# Refining a minibinder against the putative universal stress protein YxiE

The starting design was an 89-residue minibinder modelled against YxiE, a putative universal stress protein from Nitrosotenuis. All structures and binding effects described here were computed, not measured.

Target sequence: MWQTGMFKDILVPYDNSPPSQNALKIASDIARSNNATVHLLYVIQEVMLPNYFGRTQLNKTMKEYEKEIYNDLKAQALNLLQEQKQKNEKLGIPTKIGTSYGNTSKQILESIKKNKIDLVVIGTTSRKGLSKIRALGSVARKVSEESPCPVLLVH

Starting binder: MEVELRIFRKRYRNGGRGLALELPDGSIVSMYLDPDGEPVSSDEVTVEEVPEEELDEEERRAFEMLLAIFPEAQPELFEEYLREVRRRR

The predicted pose of the binder on its target:
Amino acid sequence: MWQTGMFKDILVPYDNSPPSQNALKIASDIARSNNATVHLLYVIQEVMLPNYFGRTQLNKTMKEYEKEIYNDLKAQALNLLQEQKQKNEKLGIPTKIGTSYGNTSKQILESIKKNKIDLVVIGTTSRKGLSKIRALGSVARKVSEESPCPVLLVH
Amino acid sequence: MEVELRIFRKRYRNGGRGLALELPDGSIVSMYLDPDGEPVSSDEVTVEEVPEEELDEEERRAFEMLLAIFPEAQPELFEEYLREVRRRR
Repeated sequence: MWQTGMFKDILVPYDNSPPSQNALKIASDIARSNNATVHLLYVIQEVMLPNYFGRTQLNKTMKEYEKEIYNDLKAQALNLLQEQKQKNEKLGIPTKIGTSYGNTSKQILESIKKNKIDLVVIGTTSRKGLSKIRALGSVARKVSEESPCPVLLVH
Repeated sequence: MEVELRIFRKRYRNGGRGLALELPDGSIVSMYLDPDGEPVSSDEVTVEEVPEEELDEEERRAFEMLLAIFPEAQPELFEEYLREVRRRR
């Protein structure tokens, strides 16, 4: 028997792509029905930072440059998430925002545990039926396979 | 018109299990079923479609939990699904 209010904390990995925008819309509707909090997470991946070759002296300079790039990416992510948070809160949907750095699926799975998430909503671009599970992108597949709470994959 | 809910059993290399439902619009709800609650590496996961009547007790509890997401995510499709289930009975 299913009961209303089952979900209290819903995680939405968000990067402003059309799939993640759709995932946020769906998660927000669920959150309103359940009086739940939406958690928006932007994962900054290592590949978003430039790769450089160089000597040891350049390695120090490259680390300072990477830090500047990282800070800029983080600021952009937070501005993006803040905009979505404000929209949701005008609709009465409590929304928390956060960023993390590293491998995307690992960061999502760590956020599930840290924030006691009980539903994850991830946008996908696949539209094929049975083969959709087998054809999922690596992030969606790994999260859906390893998450201890339900994962809803939407398109 | 047929509105189908498809059920998939997942088996992990370490003996763990998962369950996934494909909703009529192609959306998927999925979770890992290990009773100890620890996440596992998904290096090798096999997926097989199974009928509802073949689910064991643990899988049935997961099925009901995952099914509860359907009306929240897609209420109009859920109403159509209910009408189709009633027609078969």

The binder's third strand paired with a target strand, with backbone hydrogen bonds from binder S30 and I28 to target V151 and L153. Its helix covered a hydrophobic patch that included target W2, F7 and P150, while binder Y12, S42 and V45 gathered around target E145.

Substitutions always refer to the binder. Each variant was built on, and compared with, the best design so far, called the baseline.

## 1. E64V

Binder E64, in the helix, had no persistent target contact. The E64V variant was predicted to be far less able to bind. Valine reached target W2, but the binder shifted: Y12 lost target E145, and I28 moved its backbone pairing from target L153 to H155. The disturbance probably outweighed the new hydrophobic contact.

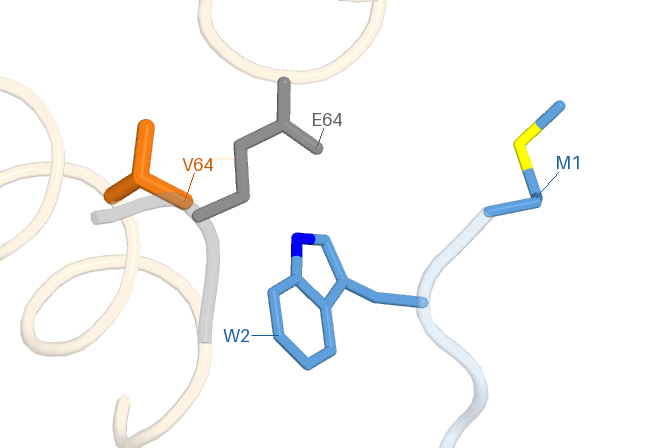
E64V near target M1 and W2, with the old side chain gray, the new one orange and target residues blue. Throughout, dashed lines are the polar contacts of just the one model drawn; the text follows the consensus of the predictions, so the two can differ.

## 2. S30N

In the third strand, binder S30 hydrogen-bonded to the backbones of target S144 and V151. With S30N, predicted binding deteriorated. Asparagine kept the strand pairing and made hydrogen bonds to S144 and the V151 backbone, but the larger amide may have fitted less comfortably beside the paired strands.

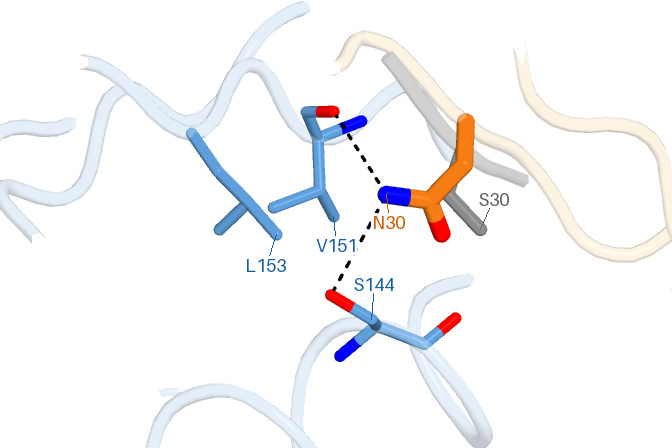
S30N with target S144, V151 and L153.

## 3. F8Y+A20S

Binder F8, in the first strand, rested on target L130, and A20, in the second, grazed target I133. The variant was modelled as binding about as tightly as the baseline and was not kept. Y8 lay against I133, which S20 still only grazed, suggesting room for added hydroxyls without any benefit.

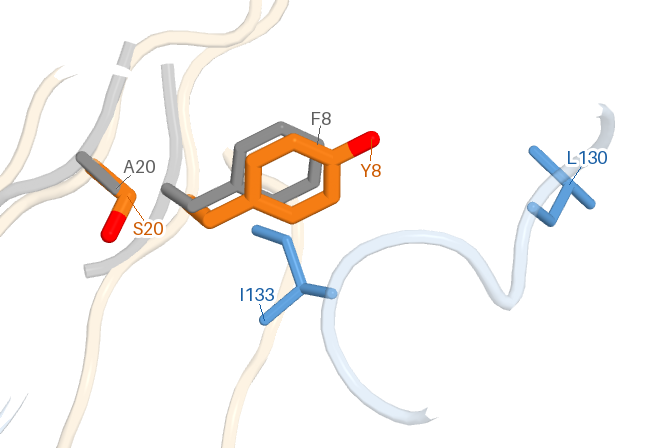
F8Y+A20S with target L130 and I133.

## 4. V40P+V47I

Binder loop residue V40 brushed target E146, and V47, in the fourth strand, leaned on target I133. Following V40P+V47I, the complex showed improved predicted binding, and this became the baseline.

P40 still only brushed E146, and I47 had no persistent contact. However, the pose shifted: binder E38 formed a salt bridge with target K113 and P39 settled against target E146 and S147, while the helix lost some contacts. Proline may have stiffened the loop in a useful shape, though neither substitution was tested alone.

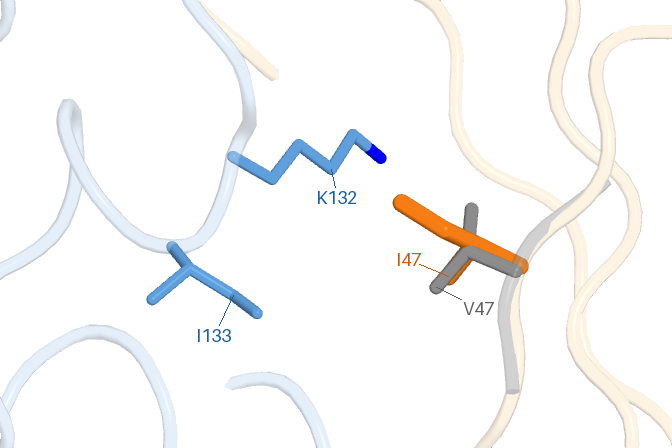
V47I with target K132 and I133.

## 5. Y12L+I47V

Binder Y12, in the first strand, lay against target E145 and hydrogen-bonded to its backbone; I47 had no lasting contact. With Y12L+I47V, predicted binding appeared greatly diminished, and no reliable pose emerged. Leucine lacks tyrosine's ring and hydroxyl, a plausible cause, although the return to valine may have contributed.

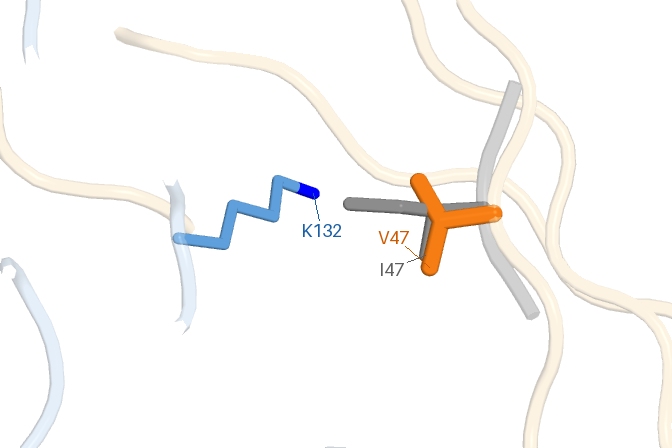
I47V near target K132, with the variant laid onto the earlier design's pose.

## 6. P24S+I28W

Binder loop residue P24 made no regular contact, while I28 touched target L153 through both side chain and backbone. The variant was expected to be less able to bind. W28 kept the pairing and also reached target L130, L136 and S144, but binder S27 lost target V154 and S42 lost a hydrogen bond to target E146. The bulky ring may have displaced its neighbours, or removing proline may have loosened the loop.

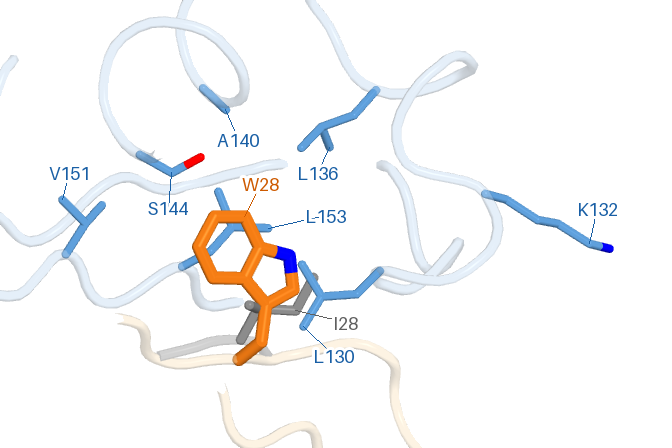
I28W with target L130, K132, L136, A140, S144, V151 and L153.

## 7. S27A

Binder S27, in the third strand, sat against target V154. With S27A, predicted binding held steady, and serine stayed in the baseline. Alanine made the same contact, so the hydroxyl seemed dispensable.

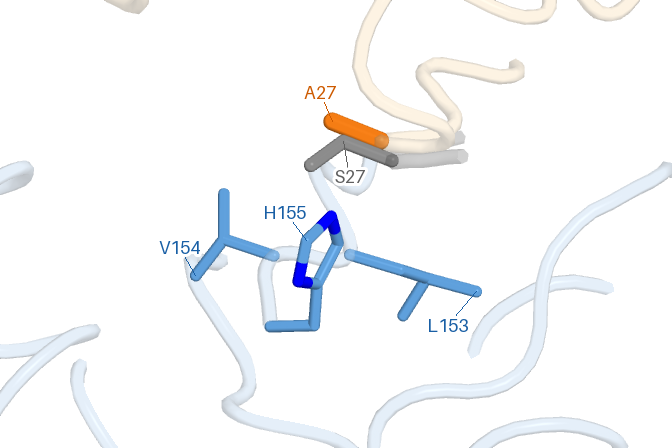
S27A with target L153, V154 and H155.

## 8. A73L+Q74Y

Binder A73, in the helix, lightly touched target I26, I30 and L152; the adjoining loop residue Q74 had no stable contact. The variant was computed to be a much looser binder than the baseline. L73 pressed against I26, and Y74 found no partner. Leucine may have been too large here, but the contacts did not clearly explain the loss.

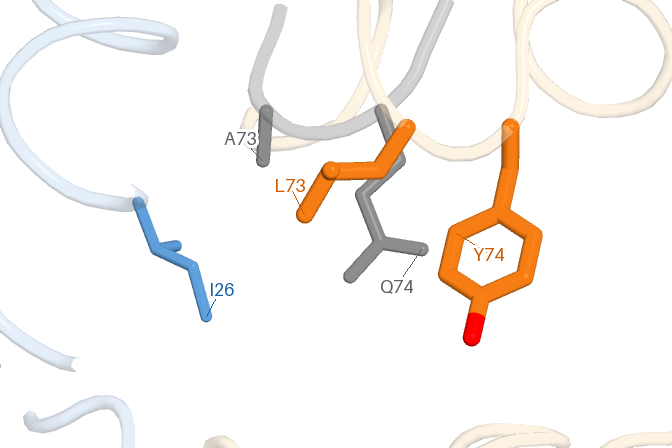
A73L+Q74Y near target I26, with the old binder laid onto the new pose.

## 9. Y12W+I28L

Binder Y12 held target E145, and I28 paired with target L153. Following Y12W+I28L, the complex showed severely impaired predicted binding. W12 still covered E145 but lost the hydrogen bond, while L28 kept the pairing and added target I133. The missing hydroxyl was one possible cause; leucine's lower preference for strands was another.

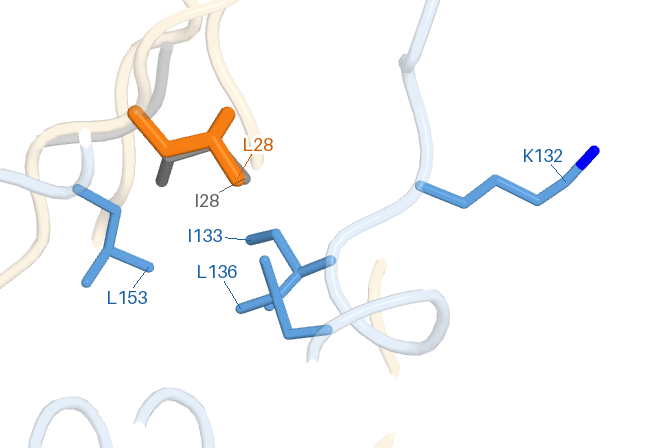
I28L with target K132, I133, L136 and L153.

## 10. I28V

Binder I28, lying against target L153, was now changed alone. With I28V, predicted binding appeared unaffected, and isoleucine was retained. Valine preserved the pairing and touched target G129, L130 and L153. Both residues are beta-branched and suit strands, which may have made them interchangeable.

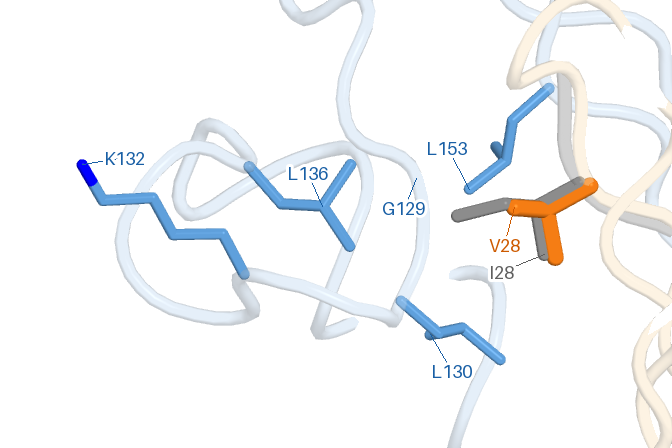
I28V with target G129, L130, K132, L136 and L153.

## 11. S27E+Y32A

Toward opposite ends of the third strand, binder S27 contacted target V154 and Y32 skimmed target S147. The variant was predicted to be far less able to bind, and could not be placed with confidence. A charge beside hydrophobic V154 may have been costly, or losing the tyrosine ring may have destabilized the binder.

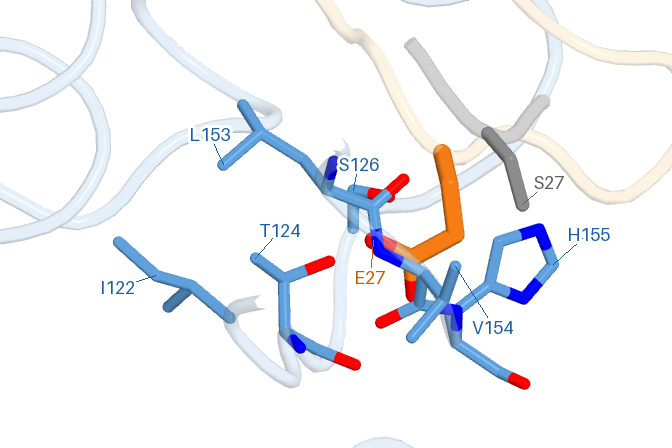
S27E with target I122, T124, S126, L153, V154 and H155, the variant laid onto the earlier design's pose.

## 12. F70W

Binder F70, in the helix, had no sustained target contact. With F70W, predicted binding improved, and the variant became the baseline. Tryptophan made no sustained contact either, leaving the gain unexplained at the interface. It may have helped seat the helix within the binder.

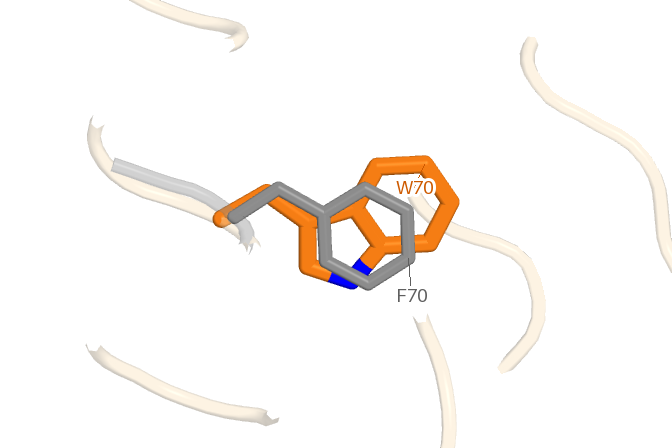
F70W, with no target residue close enough to be drawn.

## 13. D43S+P71Y

Binder loop residue D43 grazed target K142, and P71, in the helix, had no consistent contact. The variant was modelled as a tighter binder and became the baseline.

Neither new side chain engaged the target, but binder V29, I69 and E72 gained contacts with target L152, L119 and I30, respectively. Proline disrupts helical hydrogen bonding, so replacing it may have let the helix settle, though D43S could have shared the credit.

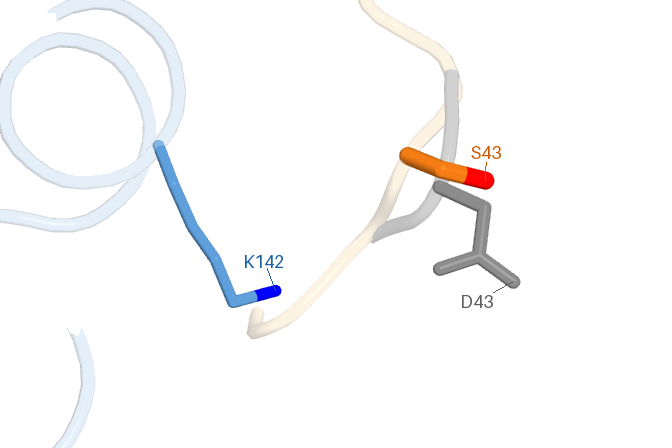
D43S with target K142.

## 14. S42G+E48M

Binder S42, in a loop, brushed target E146, and E48, in the fourth strand, brushed target R134. Following S42G+E48M, the complex showed essentially unchanged predicted binding, and the baseline stood. G42 hydrogen-bonded to E146 through its backbone, and M48 had no lasting contact. Both original side chains were probably peripheral.

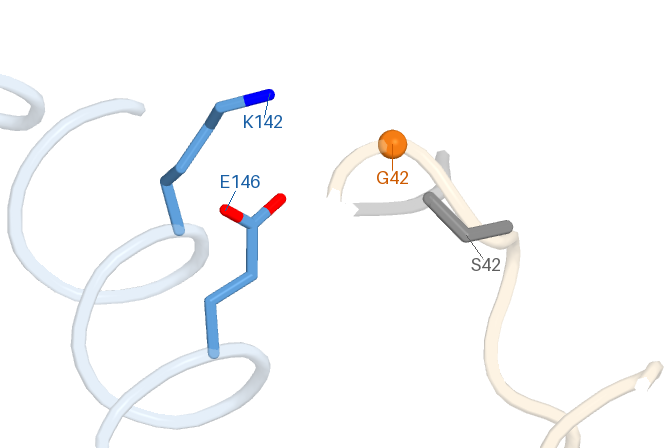
S42G with target K142 and E146.

## 15. Y12E+S27G

Binder Y12 was bonded to the backbone of target E145, and S27 rested on target V154. With Y12E+S27G, predicted binding appeared diminished.

E12 lost contact with E145, perhaps through charge repulsion, while G27 traded V154 for a backbone hydrogen bond to target H155. Binder Y32 took over the E145 contacts, possibly softening the loss, but the E38 salt bridge and the P39 contacts disappeared.

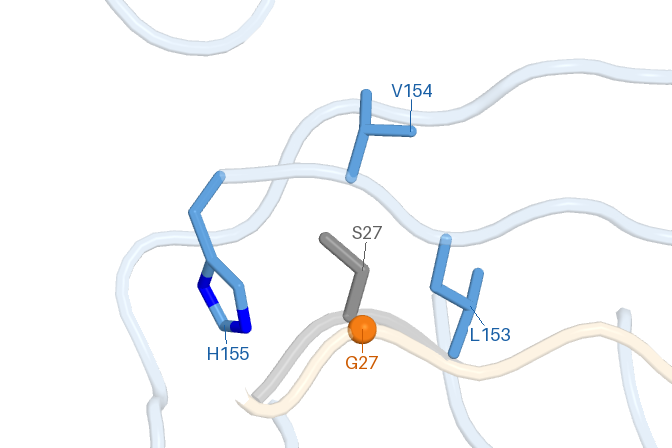
S27G with target L153, V154 and H155.

## 16. S27A+A68N

Binder S27 touched target V154, and A68, in the helix, touched target W2. The variant was expected to bind about as well as the baseline and was not adopted. Both contacts survived, suggesting that the site beside W2 could accommodate a modest polar side chain.

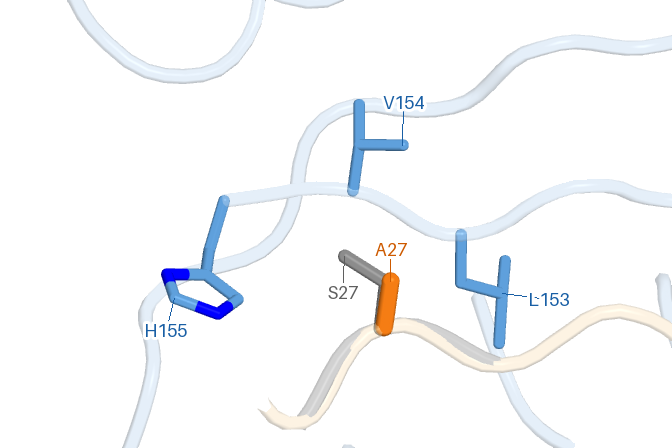
S27A with target L153, V154 and H155.

## What the predictions favored

The best design was variant 13, carrying V40P+D43S+V47I+F70W+P71Y. It had a confidently modelled interface and was predicted to bind far better than the start.

Final binder: MEVELRIFRKRYRNGGRGLALELPDGSIVSMYLDPDGEPPSSSEVTIEEVPEEELDEEERRAFEMLLAIWYEAQPELFEEYLREVRRRR

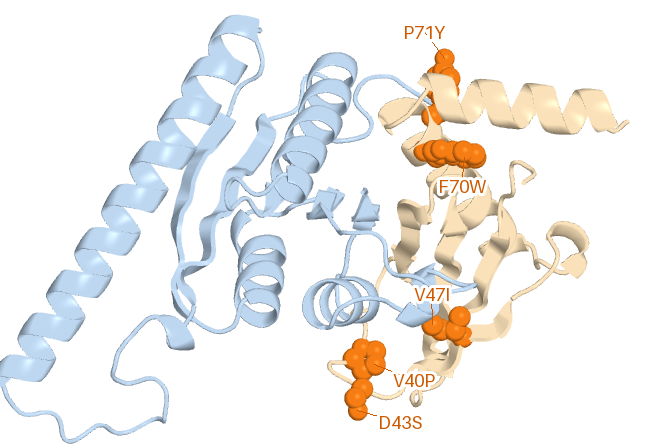
The final complex, with the target pale blue, the binder pale orange and side chains that differ from the start as orange spheres.

The predictions favored preserving the backbone pairing with target V151 and L153. Along that binder strand, they preferred a small uncharged residue at 27, isoleucine or valine at 28, and serine over asparagine at 30.

They also favored keeping tyrosine at binder 12, against target E145. Every variant replacing it fared worse, although each carried a second substitution. Hydrophobic binder residues carried much of the remaining interface: F8 and I47 met target I133, V29 met L152, M31 met P150, and I69 covered F7, L119 and P150. Binder E38 supplied a charge partner for target K113.

The predicted gains seemed largely indirect, coming with proline at binder loop position 40, tryptophan at 70 and removal of the helical proline at 71, though only F70W was isolated. The predictions argued against valine at 64 and, less certainly, against bulk at 28 or 73 and charge at 12 or 27. They favored a well-supported binder that held its existing contacts over one that simply put more hydrophobic surface against the target.